Researcher: The target is a CarD-like transcriptional regulator from Clostridium, or possibly one domain of it: MLKVGETIFIPKYGAGIVTSIEDRELYGKVYNYIVITFIINDMKFYIPKERINIYNIRHISGKDEINAALKIIEEDIDEINNDWSKRYRGNRRKINTGNILKIAEVIRDLYYMKDKEIMPPGEEKILEEAANMIVSEIMLVFNLEIDTAYELIRKS
The starting design is a 65-residue minibinder: GMTLEEGMKELEKYADNPNVIPVEHEKTGRYMFAMVKPDNEEEEELADLFDELFEELEKEAEEAQ

This is the structural model for those sequences.
Amino acid sequence: MLKVGETIFIPKYGAGIVTSIEDRELYGKVYNYIVITFIINDMKFYIPKERINIYNIRHISGKDEINAALKIIEEDIDEINNDWSKRYRGNRRKINTGNILKIAEVIRDLYYMKDKEIMPPGEEKILEEAANMIVSEIMLVFNLEIDTAYELIRKS
Amino acid sequence: GMTLEEGMKELEKYADNPNVIPVEHEKTGRYMFAMVKPDNEEEEELADLFDELFEELEKEAEEAQ
């Protein structure tokens, strides 16, 4: 069960902190809401306590796993899936897992394409989402400012 | 195009979807939605629409300052 002060990760949206647990009526429904505040954006998520376990919410990663993700981003690759539709769906799937190692693979692949100037429209937003997710987790795990965290993943 | 108010009204029809949750924009106190755990391409597109409307709210909030 989540408690106020816990640091968590929500797929697509990144790392946040449980800032309160409160009874509220929102959109005609009364629930006990777990309130999560994200560190990179101005969003507060109101998640009914009864539904908290269905969204693949996890605690933030440890330093070793983040370091492994950073090594994946730095990998040299010489092959990318040329079927853009299959690549797009695969990248969305990886991001939706919330798995930091899978997110790192997306970042690695899309940075490669950006460096080669072959990244199609529509995948820039995916890169932004993936980068924000891992950056938010780096910031909390290593207690770093956002700009410093971005410097750790900005590899060619 | 669709205005921010028209978009937010349109999103209310998804309030019963179990993957749609209320989201508050901290600076304005306004409520919107997000789709957590989209399960198919249609839901992924809807999640993108929710995110676009949130970005529009942020833009309007900045302009009001």
Where does it sit?

Modeller: Its first strand pairs with the target's strand at Lys44 to Tyr46, and its second helix faces the target's Lys12, Arg92 and Lys125. Every structure and binding call here is predicted, not measured. Each mutant is compared with the template, the best design so far.

Researcher: Does binding get better or worse with leucine in place of Pro22?

Modeller: Better, the prediction says, so it becomes the template. This first-strand position keeps its backbone hydrogen bond and packing with the target's Tyr46 but leaves Leu26 and Tyr27. The binder's first helix now reaches the target's Arg24 and Leu26, which may explain the gain.

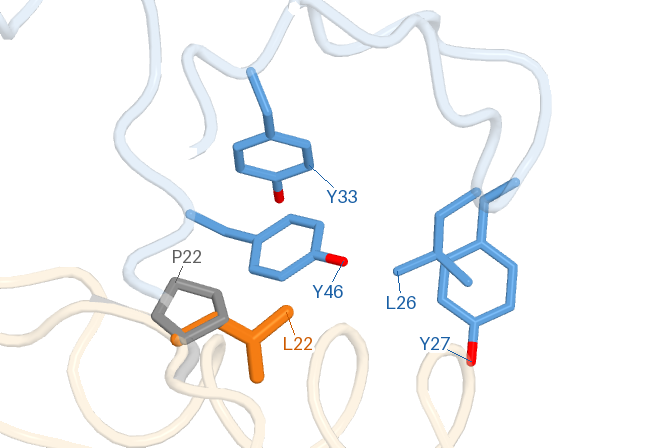
Leucine in place of Pro22 by the target's Leu26, Tyr27 and Tyr46, with the old side chain gray, the new orange and target residues blue. In every panel, a dashed line is a polar contact in that particular model; only those that persist from model to model count as bonds in the text.

Researcher: Would glutamine in place of Met8, with leucine in place of Lys37, be a gain or a loss?

Modeller: A predicted gain, and both join the template. In the first helix, Gln8 gives up the target's Arg24, stays against Leu26 and Tyr31, and hydrogen-bonds to Tyr33, where methionine only packed. Leu37, in a loop, keeps the target's Tyr55 and trades Asn56 for Pro11 and Asn96. Either change could be responsible.

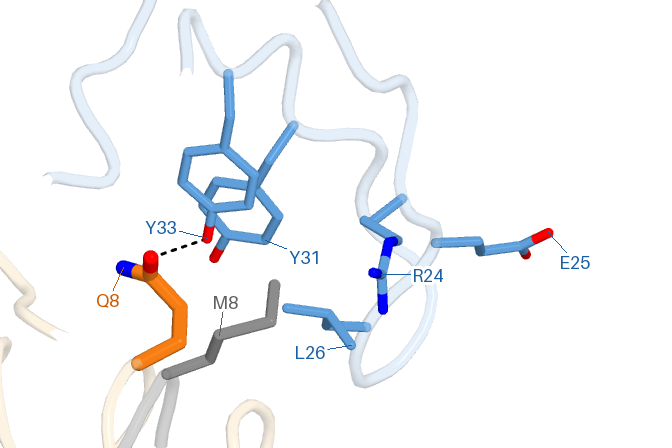
Glutamine in place of Met8, near the target's Leu26, Tyr31 and Tyr33.

Researcher: Rank proline in place of Glu6, plus arginine in place of Glu44, against the template.

Modeller: The template is predicted to bind more strongly. Pro6 gains packing on the target's Leu26 and Tyr27, but neighbouring Leu4 and Glu5 lose theirs, perhaps because proline disturbs the helix. Arg44, in the second helix, loses glutamate's contact with the target's Tyr88.

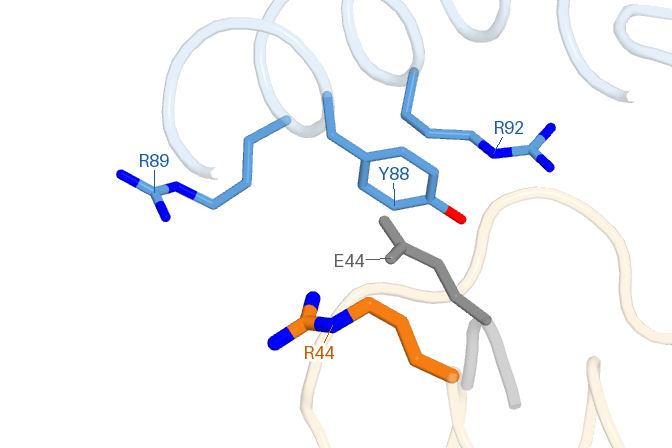
Arginine in place of Glu44, near the target's Tyr88, Arg89 and Arg92.

Researcher: Is binding better or worse with leucine in place of Val20 and glutamate in place of Asp51?

Modeller: Far worse, by the prediction. Leu20, in the first strand, loses the backbone hydrogen bond to the target's Arg51. In the second helix, the longer Glu51 keeps a salt bridge to the target's Lys12 but loses the one to Lys125. Either loss might matter.

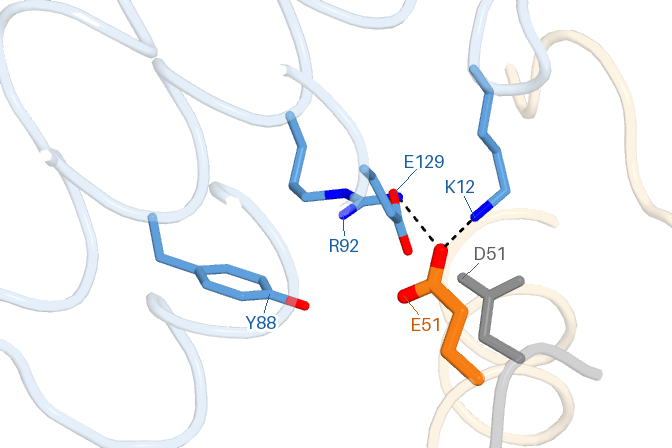
Glutamate in place of Asp51, near the target's Lys12 and Glu129, with the old binder laid onto the new pose.

Researcher: Is valine in place of Leu22 a gain or a loss?

Modeller: A predicted loss. Valine keeps the target's Tyr46 and touches Leu26 and Tyr27, as proline did, while the binder's Leu4 and Glu5 come off Leu26. Leucine seems to suit because it leaves that patch to the first helix.

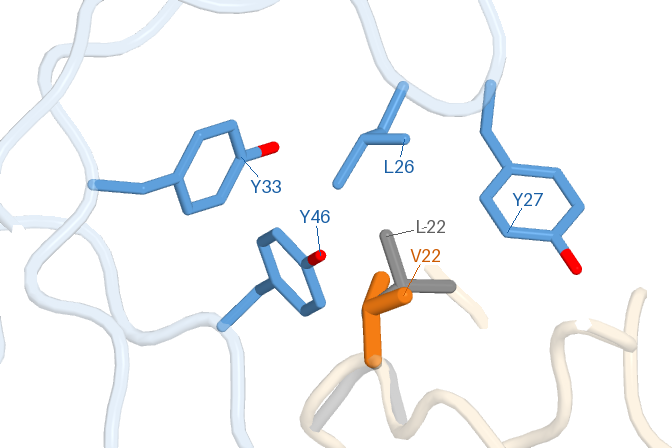
Valine in place of Leu22, near the target's Leu26, Tyr27 and Tyr46.

Researcher: Which ranks higher, the template or asparagine in place of His25 with alanine in place of Pro38?

Modeller: The template, by a wide predicted margin. His25, in the first strand, only grazes the target's Asp42, whereas asparagine lies against Met43. Ala38 loses the backbone hydrogen bond to the target's Asn96, so proline's rigidity may help position this loop.

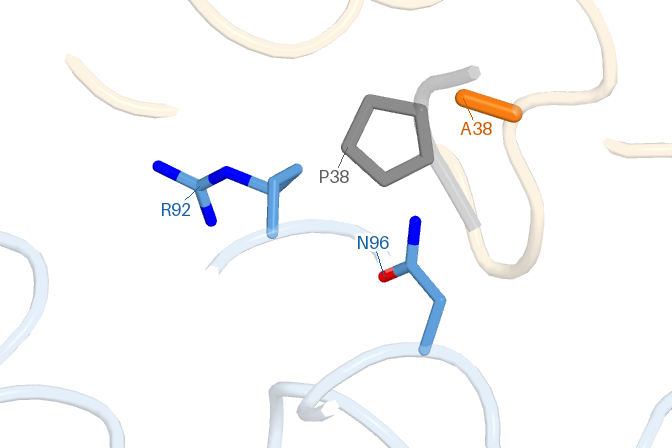
Alanine in place of Pro38, near the target's Arg92 and Asn96.

Researcher: With valine in place of Leu37 and leucine in place of Glu58, does binding improve or weaken?

Modeller: It weakens greatly, the model suggests. The shorter Val37 touches the target's Tyr55 and Asn56 but misses Pro11 and Asn96. Leu58, in the second helix, removes a like charge near the target's Asp42 but makes no lasting contact.

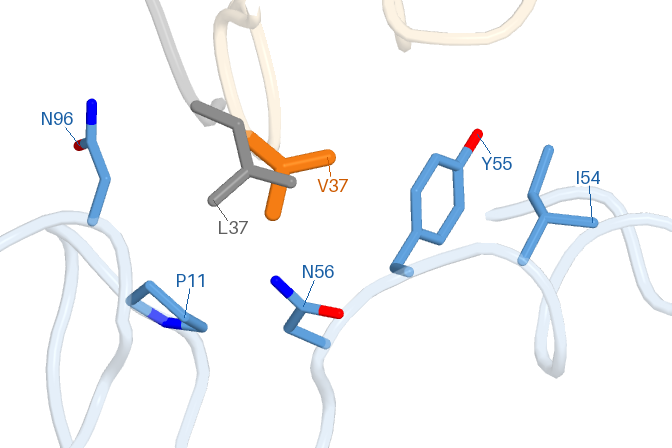
Valine in place of Leu37, near the target's Pro11, Tyr55, Asn56 and Asn96.

Researcher: Would arginine in place of Phe54 be a gain or a loss?

Modeller: Neither, as predicted, so the template stays. Phenylalanine, in the second helix, rests on the target's Asp42 and Met43. Arginine keeps only Met43, plausibly through its long aliphatic stem.

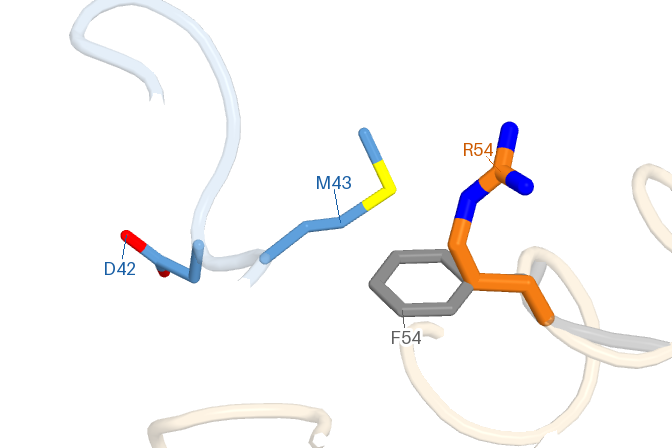
Arginine in place of Phe54, beside the target's Asp42 and Met43.

Researcher: How does alanine in place of Leu4, with proline in place of Ala34, rank?

Modeller: Far below the template in predicted binding. In the template, Leu4 covers the target's Arg24 and Leu26, and Ala34 meets Phe45. The mutant cannot be placed reliably, so its contacts are unknown. Alanine offers less hydrophobic surface, and proline could disrupt the second strand.

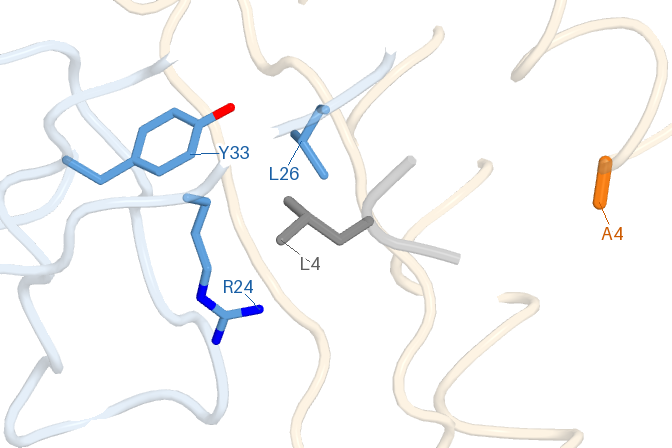
Alanine in place of Leu4, near the target's Arg24 and Leu26, with the mutant laid onto the earlier design's pose.

Researcher: Is binding better or worse with lysine in place of Gln8 and phenylalanine in place of Tyr31?

Modeller: Worse, in the model. Lys8 loses glutamine's packing and its hydrogen bond to the target's Tyr33, merely brushing Tyr27. Phe31, in the second strand, still touches the target's Tyr46 but has no hydroxyl to hydrogen-bond with it.

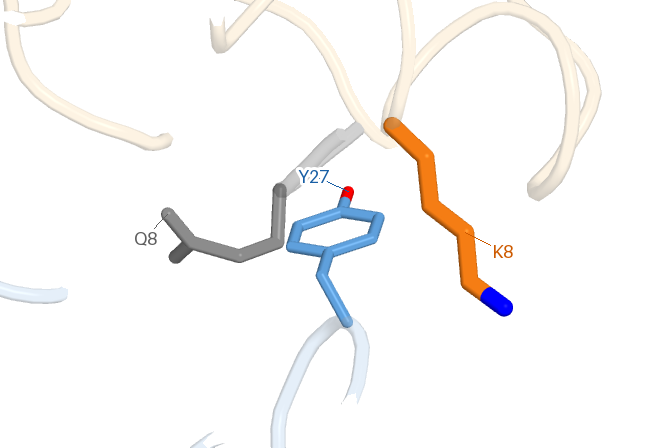
Lysine in place of Gln8, near the target's Tyr27, with the old binder laid onto the new pose.

Researcher: Is methionine in place of Phe54 a gain or a loss?

Modeller: A large predicted loss. Methionine keeps the target's Met43 and drops Asp42, as arginine did, so the local contacts don't explain the difference. The binder's first helix also loses some packing.

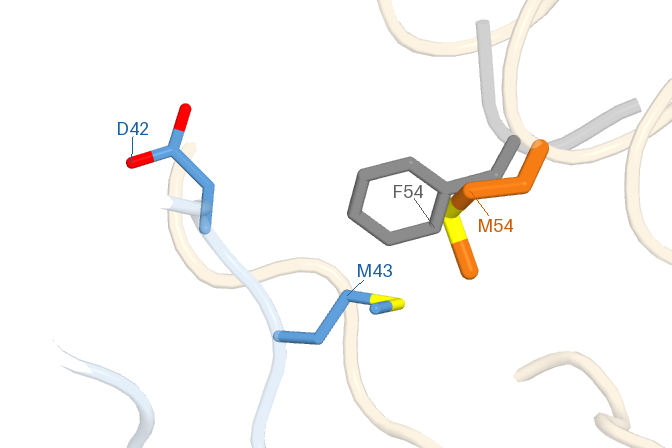
Methionine in place of Phe54, beside the target's Asp42 and Met43.

Researcher: Rank arginine in place of Gln8, plus glutamine in place of Pro38, against the template.

Modeller: The template is expected to bind more strongly. Arg8 keeps the target's Leu26 but loses Tyr31 and the hydrogen bond to Tyr33. Gln38, like alanine, loses the backbone bond to the target's Asn96. New salt bridges from the binder's Asp48 apparently don't compensate.

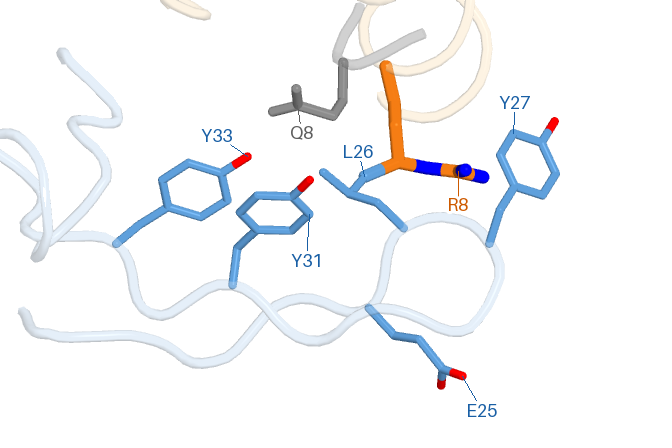
Arginine in place of Gln8, near the target's Leu26, Tyr31 and Tyr33.

Researcher: Does binding get better or worse with phenylalanine in place of Leu4 and aspartate in place of Ile21?

Modeller: Far worse, as modelled. Phe4 keeps leucine's contacts and adds the target's Tyr33. Asp21, in the first strand, gains a salt bridge to the target's Arg51 and a hydrogen bond to Tyr55, but gives up isoleucine's packing on Phe45, Ile47 and Tyr55. A charge on that hydrophobic patch is the likelier cause.

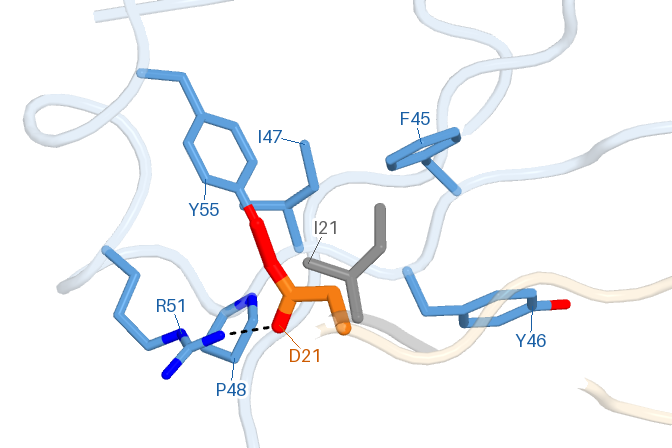
Aspartate in place of Ile21, near the target's Phe45, Ile47, Arg51 and Tyr55.

Researcher: Would alanine in place of Val23, with valine in place of Met32, be a gain or a loss?

Modeller: A predicted gain, and both enter the template. Ala23, in the first strand, keeps the target's Phe45 and lets go of Met43. Position 32, in the second strand, has no lasting target contact before or after. The contacts don't account for the improvement.

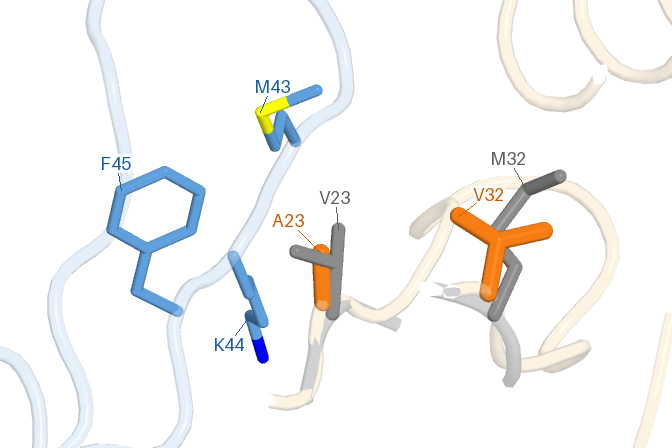
Alanine in place of Val23 and valine in place of Met32, with the target's Met43, Lys44 and Phe45.

Researcher: Which binds more strongly, the template or lysine in place of Asp51?

Modeller: The template, by the prediction. Lysine pairs with the target's Glu129 and touches Tyr13, but forfeits aspartate's salt bridges to Lys12 and Lys125. Those lysines appear to matter more than the nearby acid.

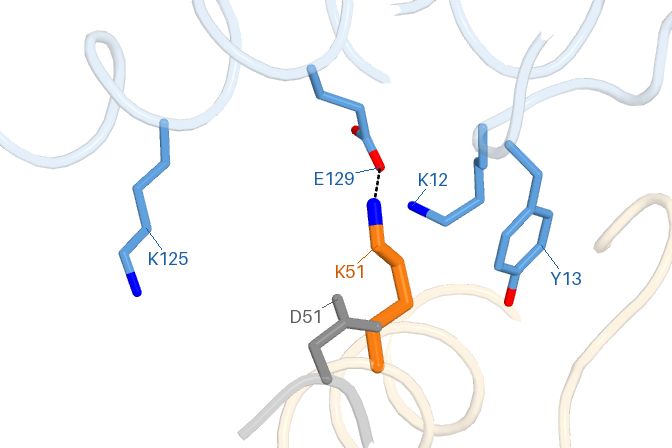
Lysine in place of Asp51, near the target's Lys12, Tyr13, Lys125 and Glu129.

Researcher: Is binding better or worse with arginine in place of Glu24 and valine in place of Leu37?

Modeller: Worse, the prediction says. Arg24, in the first strand, keeps the backbone bond to the target's Lys44 but loses packing there, perhaps through charge repulsion, along with the hydrogen bond to Tyr46. Val37 again misses the target's Pro11 and Asn96.

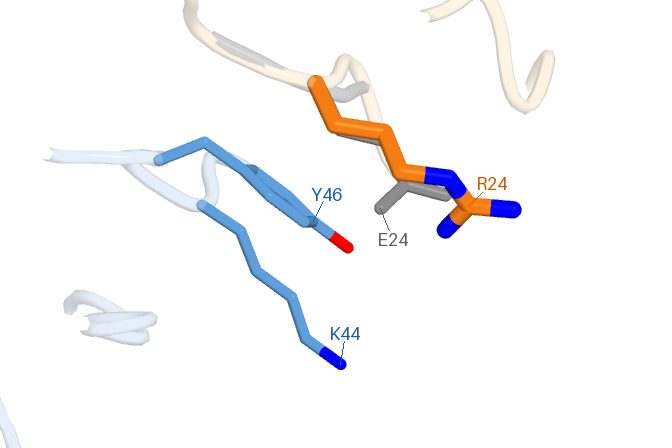
Arginine in place of Glu24, beside the target's Lys44 and Tyr46.

Researcher: Which design is best overall?

Modeller: The one carrying Gln8, Leu22, Ala23, Val32 and Leu37, predicted to bind far better than the start, with a confidently modelled interface: GMTLEEGQKELEKYADNPNVILAEHEKTGRYVFAMVLPDNEEEEELADLFDELFEELEKEAEEAQ

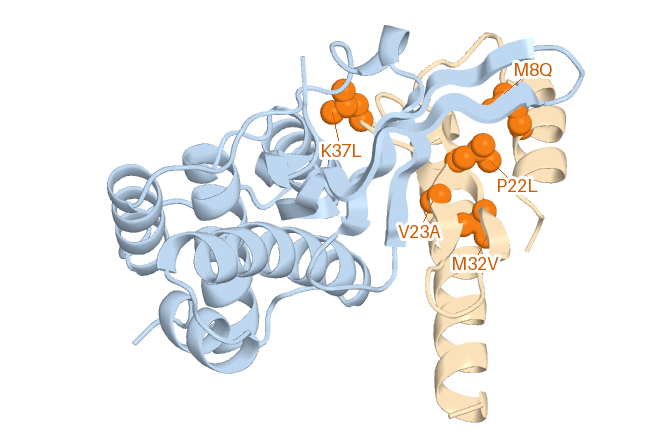
The final complex, target pale blue and binder pale orange, with side chains that differ from the start as orange spheres.

Researcher: What does this target want from a binder?

Modeller: The predictions favor a strand paired with the target's Asp42, Lys44 and Tyr46. Along it, they favor hydrophobic Ile21 against the target's Phe45, Ile47 and Tyr55, leucine at 22, and Glu24 hydrogen-bonding to the target's Tyr46, as the binder's Tyr31 does. A small residue fits at 23.

On one flank, the binder's Leu4 and neutral, polar Gln8 cover the target's Leu26, with Gln8 bonding to Tyr33. On the other, the binder's Leu37 and Pro38 reach the target's Asn96, and acidic Asp51 bridges the target's Lys12 and Lys125. Position 54 takes phenylalanine or arginine.

Single changes argue against proline or valine at 22, lysine at 51 and methionine at 54. Paired changes argue less firmly against charge at 21, basic residues at 8 or 24, valine at 37, replacing Pro38, and proline at 6 or 34.